# Reading the interface between a minibinder and EthD

The starting design is a 90-residue minibinder that lays two helices across the strands and neighbouring loops of its target, the ethyl tert-butyl ether degradation protein EthD from Mycobacteriaceae.

Target sequence: MSILMVTYVGDSTSRFDRKYYDTQHISLVQQAWGQFGLQRTEVFYAVDAGQYPDVVVMCLCHFADRAGLDRALAAAESESVVADIASFTDITPMRTIIAAAAS

Starting design: SQKKIRAKFKDLVRKKVVTIKILQEILAKRETKKNRKGHRSIVRQMVRESAKHIRKFIRKHPFKGGKKLLRKFFRRVRKAIREQKRKQQQ

In silico complex, binder last:
């Protein structure tokens, strides 16, 4: 199992449309990457980020294996996922791959 | 410019530290005796991957003080891990 961690870290002026992200963007991600072994997505909002004045959103994308994750990121379908980002935020996401070897 | 590169580096480090802190808080709220080892492994991997990205940035955009900023990253991460561990022992 491999996890793609997608993180949005903005500042006090950053916009992040939670409703769009939860309903439209996540659905697009699942549609685009399901064929590559995406098994589930988990979205976290740092609502307790009072100690963090920034906008912070994290999505864990759980893939069955690393090969599927790599194919998803390279796939033409990912162009639609990247293009959709402007619809909900002006924050550039950071992507990190985590291997769940001890899970 | 050198000033722009330094600013981008500081921003990268800040974002990586914040990401690790939030990940720890999320995992701590979901911790059980069964998943504790797995959660610690996820955090360690995130620290390693963050350090790799920071080192890659330094190699691609060399500037004086990059090594010092990498040490600052590890110092801030160690502080965050200790702080979270203290909260969980209450």
């Amino acid at each position: 199992m491999s996890i793609l961690m997608v993180t949005y870290v903005g500042d006090s002026t950053s916009r992040f449309d939670r409703k769009y992200y939860d309903t439209q963007h996540i659905s697009l991600v699942q549609q685009a990457w399901g064929q590559f072994g995406l098994q589930r997505t988990e979205v976290f909002y740092a609502v307790d980020a009072g100690q963090y004045p920034d906008v912070v959103v994290m999505c864990l994308c759980h893939f069955a294996d690393r090969a599927g994750l790599d194919r998803a990121l390279a796939a033409a379908e990912s162009e639609s996922v990247v293009a959709d980002i402007a619809s909900f935020t002006d924050i550039t996401p950071m992507r990190t791959i985590i291997a769940a070897a001890a899970s | 410019s050198q000033k722009k590169i330094r600013a981008k580096f500081k921003d990268l480090v800040r974002k990586k530290v914040v990401t690790i802190k939030i990940l720890q808080e999320i995992l701590a709220k979901r911790e059980t005796k069964k998943n504790r080892k797995g959660h610690r492994s996820i955090v360690r991997q995130m620290v390693r991957e963050s350090a790799k990205h920071i080192r890659k940035f330094i190699r691609k955009h060399p500037f004086k003080g990059g090594k010092k900023l990498l040490r600052k990253f590890f110092r801030r991460v160690r502080k965050a891990i200790r702080e979270q561990k203290r909260k969980q022992q209450q």

Every structure and effect on binding here is a computed guess, presumably reasonable but never measured.

In the binder's first helix, Ile22 sits against target Ala46, Tyr52, Val56 and Met58, while binder Leu23 and Ile26 extend the nonpolar contact to target Met5 and Phe44. On either side, binder Arg14 and Arg30 form salt bridges with target Asp54 and Glu42, respectively. The second helix follows target Thr96 to Ala99.

Each candidate is compared with the baseline, the best design up to that point.

## 1. M46V

Does M46V weaken or strengthen binding to the target?

Prediction: It strengthens binding. In the second helix, binder Met46 touches target Met5 and Thr96. Valine keeps Met5 and trades Thr96 for Ile98, while binder Thr19 also reaches target Met5. A compact nonpolar side chain may let both helices settle more snugly. The swap enters the baseline.

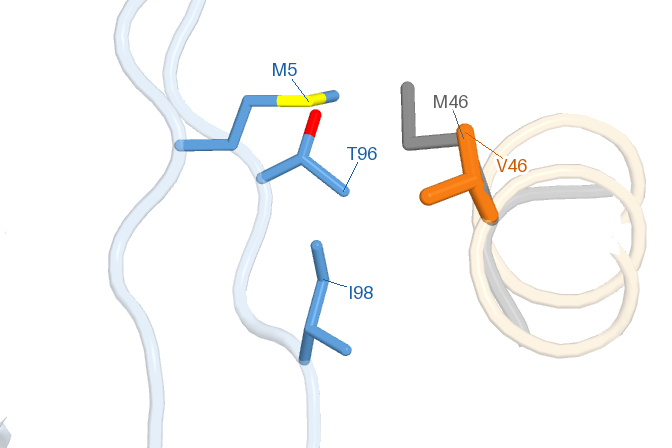
M46V beside target Met5, Thr96 and Ile98, with the old side chain gray, the new one orange and target residues blue. Throughout, dashed lines are the polar contacts of just the one model drawn; the text follows the consensus of the predictions, so the two can differ.

## 2. I22F

Which tag fits the I22F candidate: better, worse or tie?

Prediction: Better, by a wide margin. Like isoleucine, binder Phe22 meets target Ala46, Val56 and Met58, but it gives up Tyr52 and gains Phe44 and Tyr45. The broad aromatic ring probably covers this hydrophobic patch more fully. I22F is carried forward alongside M46V.

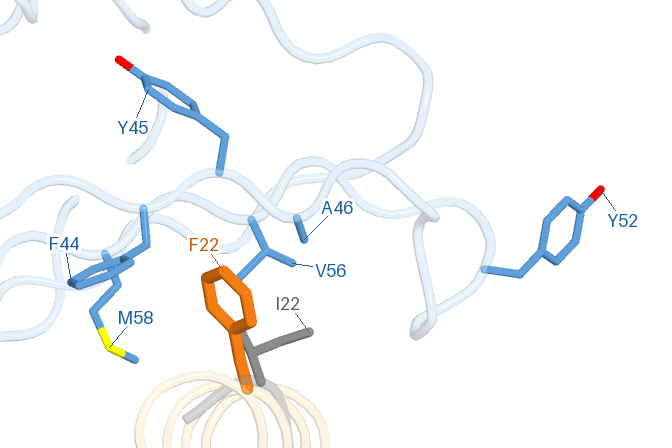
I22F among target Phe44, Tyr45, Ala46, Tyr52, Val56 and Met58.

## 3. F22L

How would you describe the impact of F22L on binding?

Prediction: Negative, most likely. Leucine picks up target Tyr52 but loses Phe44, Tyr45 and Val56. Elsewhere, binder Leu23 leaves target Met58, and binder Arg14 loses its salt bridge. Being nonpolar is apparently no substitute for the ring's size and shape, so the baseline keeps Phe22.

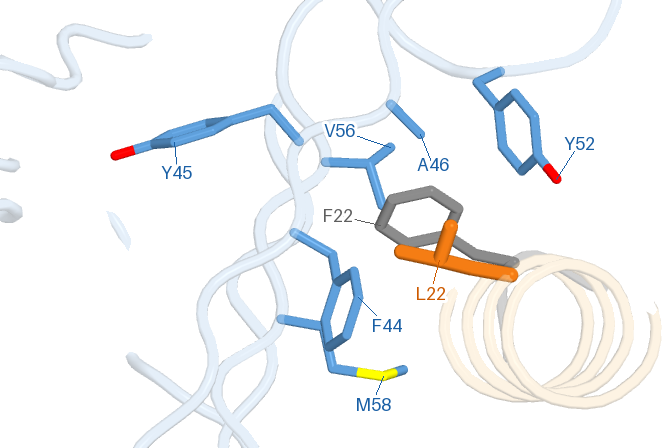
F22L with target Phe44, Tyr45, Ala46, Tyr52, Val56 and Met58.

## 4. V46K

Does V46K make binding weaker or stronger?

Prediction: Much weaker. Binder Val46 rests against target Met5 and Ile98, and with lysine there, the binder cannot be placed reliably on the target. That leaves no new contacts to interpret, though burying a charge between nonpolar side chains is a plausible cost.

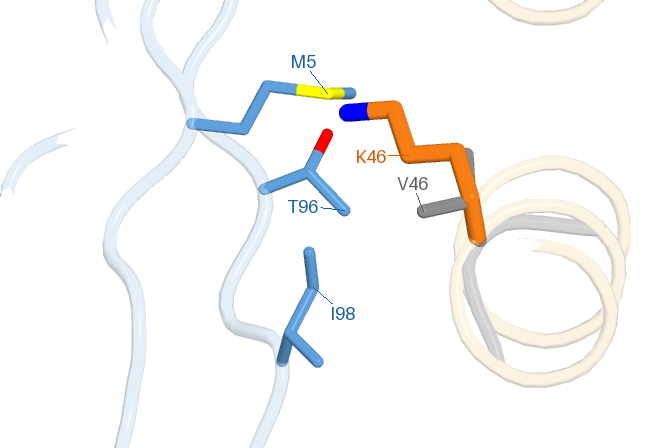
V46K laid onto the baseline's pose, near target Met5, Thr96 and Ile98.

## 5. F22V

Is the F22V candidate better, worse or tied?

Prediction: Far worse. Valine touches target Ala46, Tyr52, Val56 and Met58 but misses Phe44 and Tyr45, and binder Thr19 slips off target Met5. Isoleucine, leucine and valine all fail to reach that aromatic pair from this position, which suggests that phenylalanine's advantage lies in spanning the patch.

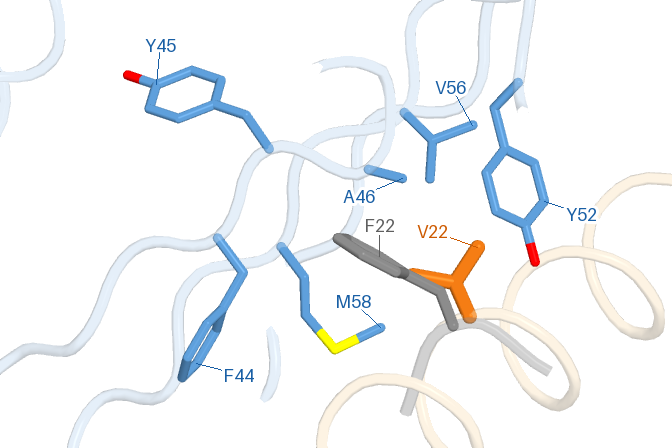
F22V surrounded by target Phe44, Tyr45, Ala46, Tyr52, Val56 and Met58.

## 6. I26V

What impact would you expect I26V to have on binding?

Prediction: Negligible, most likely. Binder Ile26, a helical turn beyond Phe22, leans on target Phe44. Valine preserves that contact and also touches target Met58. The position seems to tolerate a slightly smaller branched side chain, but a tie leaves the baseline unchanged.

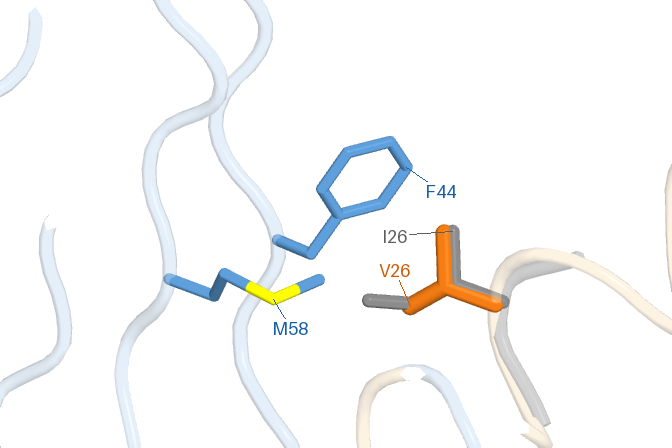
I26V next to target Phe44 and Met58.

## 7. R14I

Does R14I weaken or strengthen binding?

Prediction: Neither; it holds steady. Binder Arg14 pairs with target Asp54, whereas isoleucine finds no lasting partner. Meanwhile, binder Val18 gains target Pro53, and binder Ile42 gains target Ala101. Either the salt bridge is worth little or the new packing offsets its loss. The baseline keeps arginine.

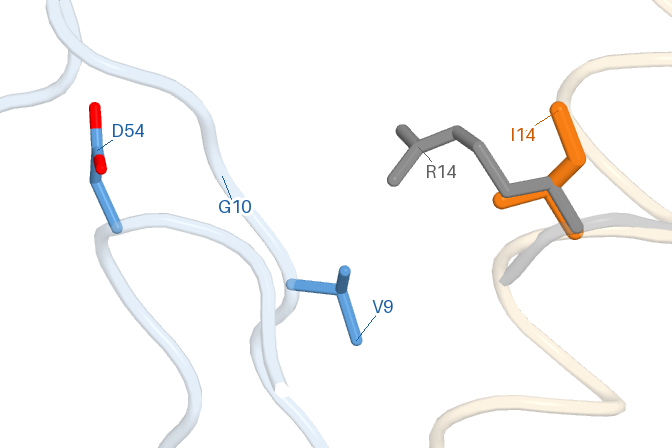
R14I near target Val9, Gly10 and Asp54.

## 8. V18H

How would you tag the V18H candidate: better, worse or tie?

Prediction: Much worse. Binder Val18, in the first helix, nestles against target Val9 and Val56. Histidine leaves both and turns to target Asp54, touching it and forming a hydrogen bond. That polar contact appears to be poor compensation for the lost hydrophobic fit.

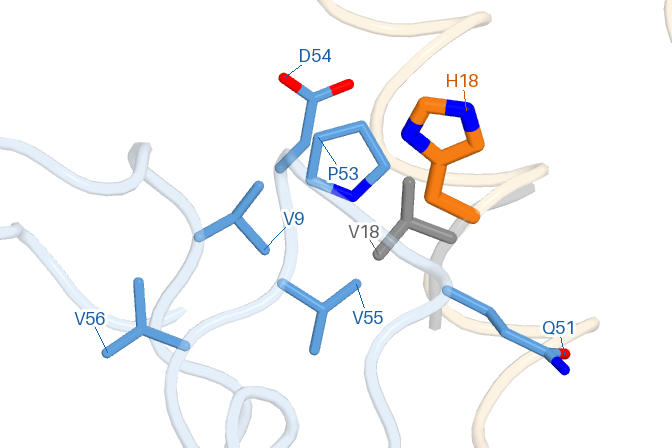
V18H with target Val9, Pro53, Asp54, Val56 and their neighbours.

## 9. L23F

How would you describe the effect of L23F on binding?

Prediction: Probably negligible. Binder Leu23 lies against target Met5 and Met58. Phenylalanine retains both and extends to Leu60 and Ile98, although binder Thr19 loses target Met5. Leucine may already supply the packing that matters here, and it stays in the baseline.

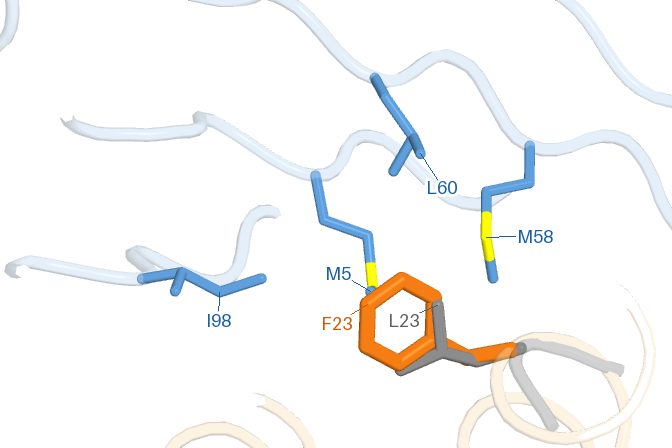
L23F among target Met5, Met58, Leu60 and Ile98.

## 10. Q45I

Will Q45I loosen or tighten binding to the target?

Prediction: Neither; binding stays about the same. Binder Gln45, in the second helix, makes a hydrogen bond to the backbone of target Ala99. Isoleucine's side chain cannot make that bond and rests on target Ile98 instead. The exchange looks roughly even and is not carried forward.

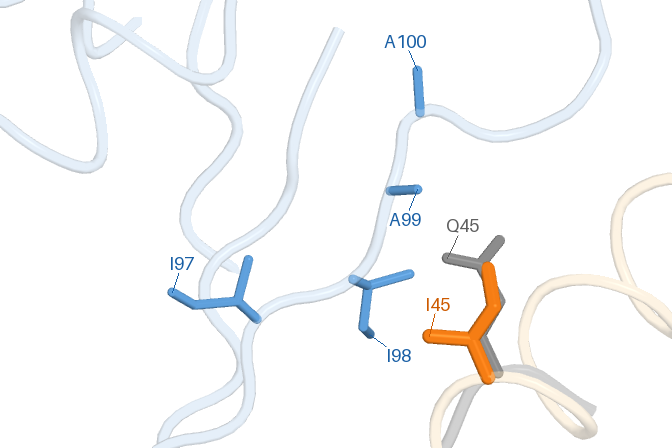
Q45I alongside target Ile97, Ile98, Ala99 and Ala100.

## 11. S41F

Better, worse or tie: where does S41F belong?

Prediction: Tie. Binder Ser41 has no steady partner, while phenylalanine reaches from the second helix to target Ala100 and Ala101. The first helix rearranges its contacts too, gaining hydrogen bonds to target Tyr52 but losing the salt bridge to target Asp54 and some packing. These changes may cancel, and serine stays.

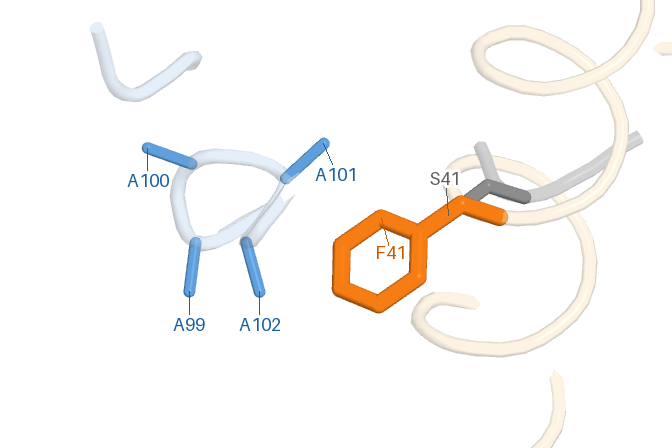
S41F beside target Ala99, Ala100, Ala101 and Ala102.

## 12. I26W

What is the likely impact of I26W on binding?

Prediction: Strongly negative. Tryptophan keeps isoleucine's contact with target Phe44 and adds Met58 and Leu60. However, binder Arg14, Leu23 and Glu49 lose target Asp54, Met58 and Thr96, respectively. Since valine is tolerated here, excess bulk is a reasonable suspect: the large ring may disturb the seating of both helices.

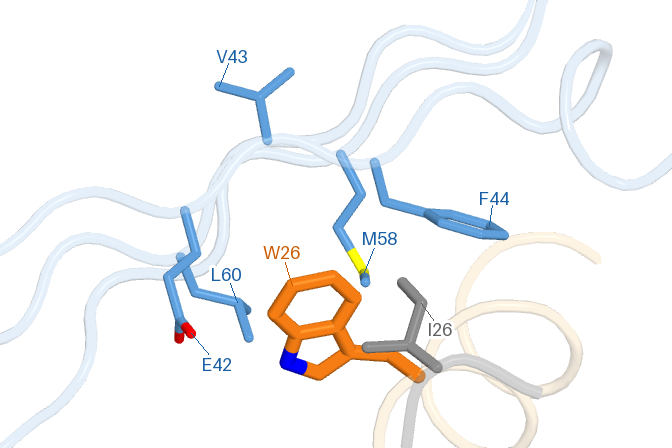
I26W with target Glu42, Val43, Phe44, Met58 and Leu60.

## 13. Q45Y

Does Q45Y weaken or strengthen binding to the target?

Prediction: It weakens binding. The binder's new tyrosine lies against target Ile98, Ala99 and Ala102, without glutamine's hydrogen bond to the backbone. Isoleucine loses that bond too and still ties, so the penalty may come from fitting a bulky ring beside this stretch of the target.

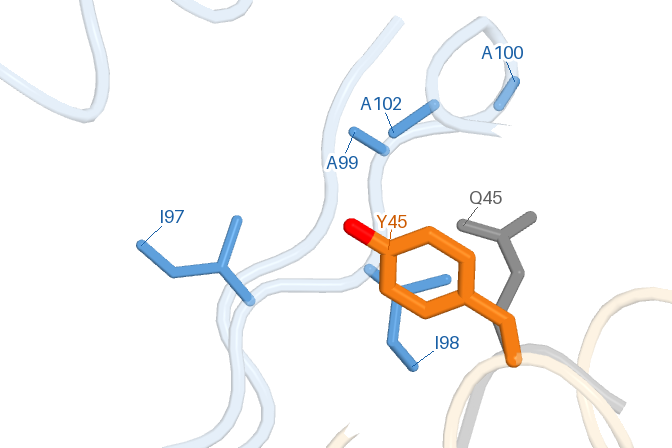
Q45Y near target Ile97, Ile98, Ala99, Ala100 and Ala102.

## 14. V18Q/F22N/I26L

Which tag suits V18Q/F22N/I26L: better, worse or tie?

Prediction: Far worse. In the baseline, these first-helix positions cover a surface that includes target Val9, Phe44, Val56 and Met58. The candidate yields no trustworthy bound arrangement. Putting polar amides on that nonpolar surface is a likely cause, but the swaps arrive together and none can be blamed alone.

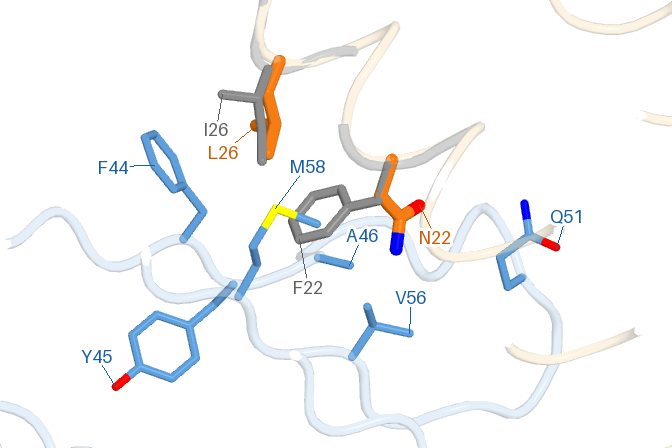
F22N and I26L laid onto the baseline's pose, with target Phe44, Tyr45, Ala46, Gln51, Val56 and Met58.

## 15. F9L/K16S/H53R

How would you describe the impact of F9L/K16S/H53R on binding?

Prediction: Positive, most likely. Binder His53 has no steady contact, whereas Arg53 reaches from the second helix to form hydrogen bonds with target Thr96 and the backbone of Arg95. In the first helix, position 9 has no lasting partner before or after, and Ser16 only grazes target Met94, where lysine had rested.

Binder Val18 also gains target Pro53 and binder Phe22 gains target Tyr52, while binder Arg14 loses its salt bridge. The new hydrogen bonds are an attractive explanation, but no candidate isolates them. All three swaps enter the baseline.

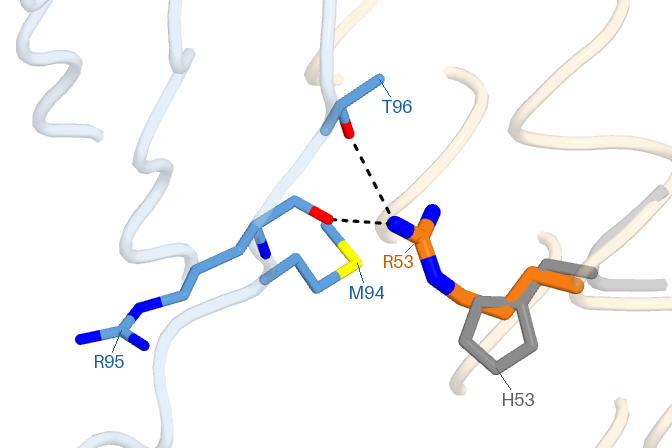
H53R beside target Met94, Arg95 and Thr96.

## 16. R14W/K15Y/G38I

Is binding weaker or stronger with R14W/K15Y/G38I?

Prediction: Neither; it is steady. Binder Trp14 settles onto target Val9, Gly10 and Pro53, which arginine only brushes. Binder Tyr15 keeps lysine's contacts with target Val9 and Met94, adds Thr7 and Tyr8, and forms hydrogen bonds to the target backbone at Thr7, Val9 and Thr92. Binder position 38 remains unengaged. The richer contacts do not explain the tie, and the baseline stands.

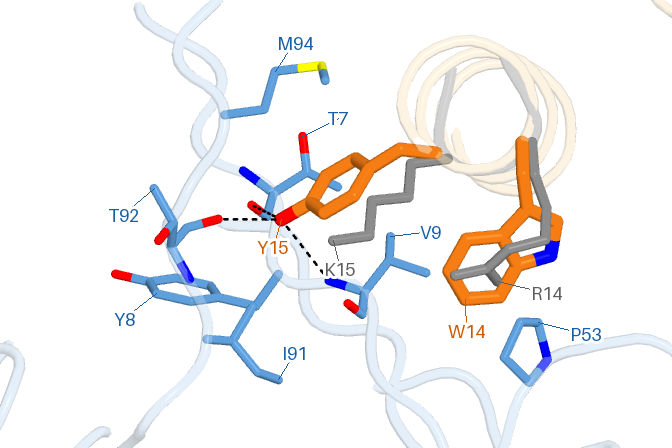
K15Y and R14W with target Thr7, Tyr8, Val9, Pro53, Thr92 and Met94.

## 17. K34S

Would you tag K34S as better, worse or a tie?

Prediction: A tie. Neither lysine nor serine at this second-helix position holds on to the target, so an unchanged result is unsurprising. Binder Val18 loses target Pro53 at no apparent cost. The swap is not kept.

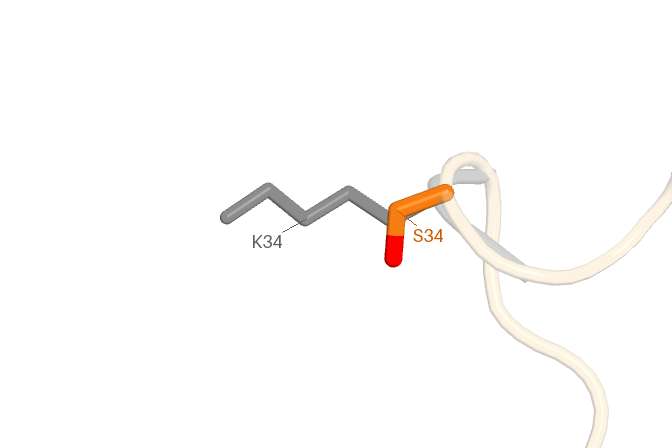
K34S, with no target residue close enough to draw.

## 18. E25F

What effect would you expect from E25F on binding?

Prediction: Negligible, most likely. Binder Glu25 lies against target Tyr52 and shares a hydrogen bond with it. Phenylalanine touches target Ala49 instead, while binder Val18 and Phe22 lose target Pro53 and Tyr52, respectively. Contacts along this target loop seem fairly interchangeable. Glutamate remains.

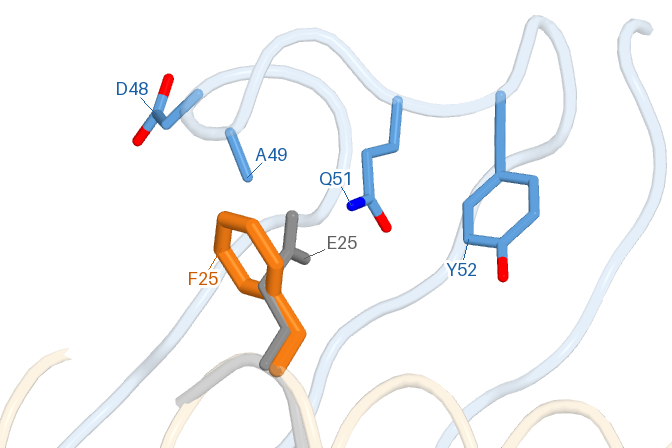
E25F near target Asp48, Ala49, Gln51 and Tyr52.

## 19. K21D/R30L/Q45V

Does K21D/R30L/Q45V weaken or strengthen binding?

Prediction: It weakens binding. Binder position 21 only skims target Tyr52 with either side chain. Binder Leu30 loses arginine's salt bridge to target Glu42 and finds no replacement, while binder Val45 trades the hydrogen bond to target Ala99 for contact with Ile98. Given the tie for Q45I, the lost salt bridge is a plausible cause, though it is never tested alone.

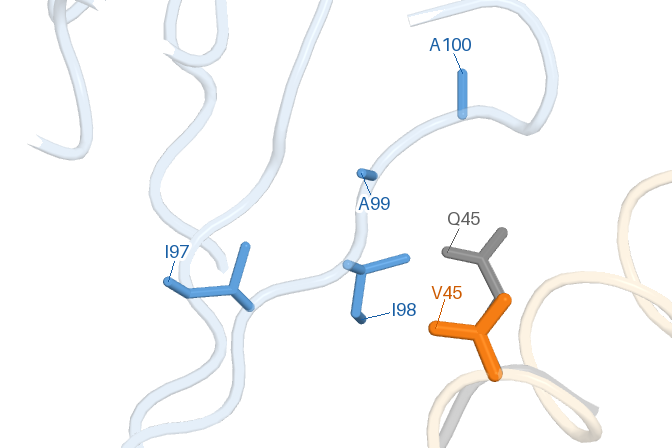
Q45V alongside target Ile97, Ile98, Ala99 and Ala100.

## What EthD wants from a binder

The best design overall is candidate 15, which carries F9L/K16S/I22F/M46V/H53R and is predicted to bind far better than the start.

Final design: SQKKIRAKLKDLVRKSVVTIKFLQEILAKRETKKNRKGHRSIVRQVVRESAKRIRKFIRKHPFKGGKKLLRKFFRRVRKAIREQKRKQQQ

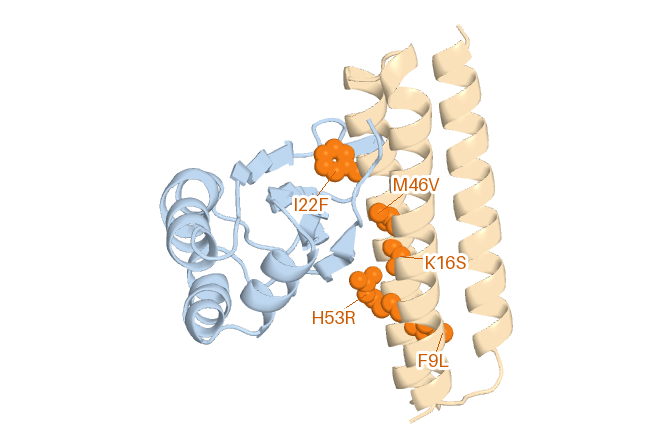
The whole final complex, with the target pale blue, the binder pale orange and the side chains that differ from the start as orange spheres.

The predictions favor a well-fitted nonpolar core. At its centre, binder Phe22 spans target Phe44, Tyr45, Ala46, Tyr52, Val56 and Met58. Around it, they favor valine at binder position 18, leucine or phenylalanine at 23, and isoleucine or valine at 26. On the second helix, compact Val46 suits target Met5 and Ile98.

Polar contacts border this core in the confidently modelled final interface. Binder Arg30 pairs with target Glu42, and binder Arg53 bonds to target Arg95 and Thr96. Both look worth keeping, although the evidence comes from combined swaps. Binder positions 14, 25, 34 and 41 tolerate the replacements tried, and 45 accepts glutamine or isoleucine.

The predictions argue against smaller aliphatic side chains at binder position 22, histidine at 18, tryptophan at 26, tyrosine at 45 and lysine at 46. Extra contacts alone often bring no predicted gain; what the predictions reward most clearly is a side chain whose size and polarity match the patch it faces.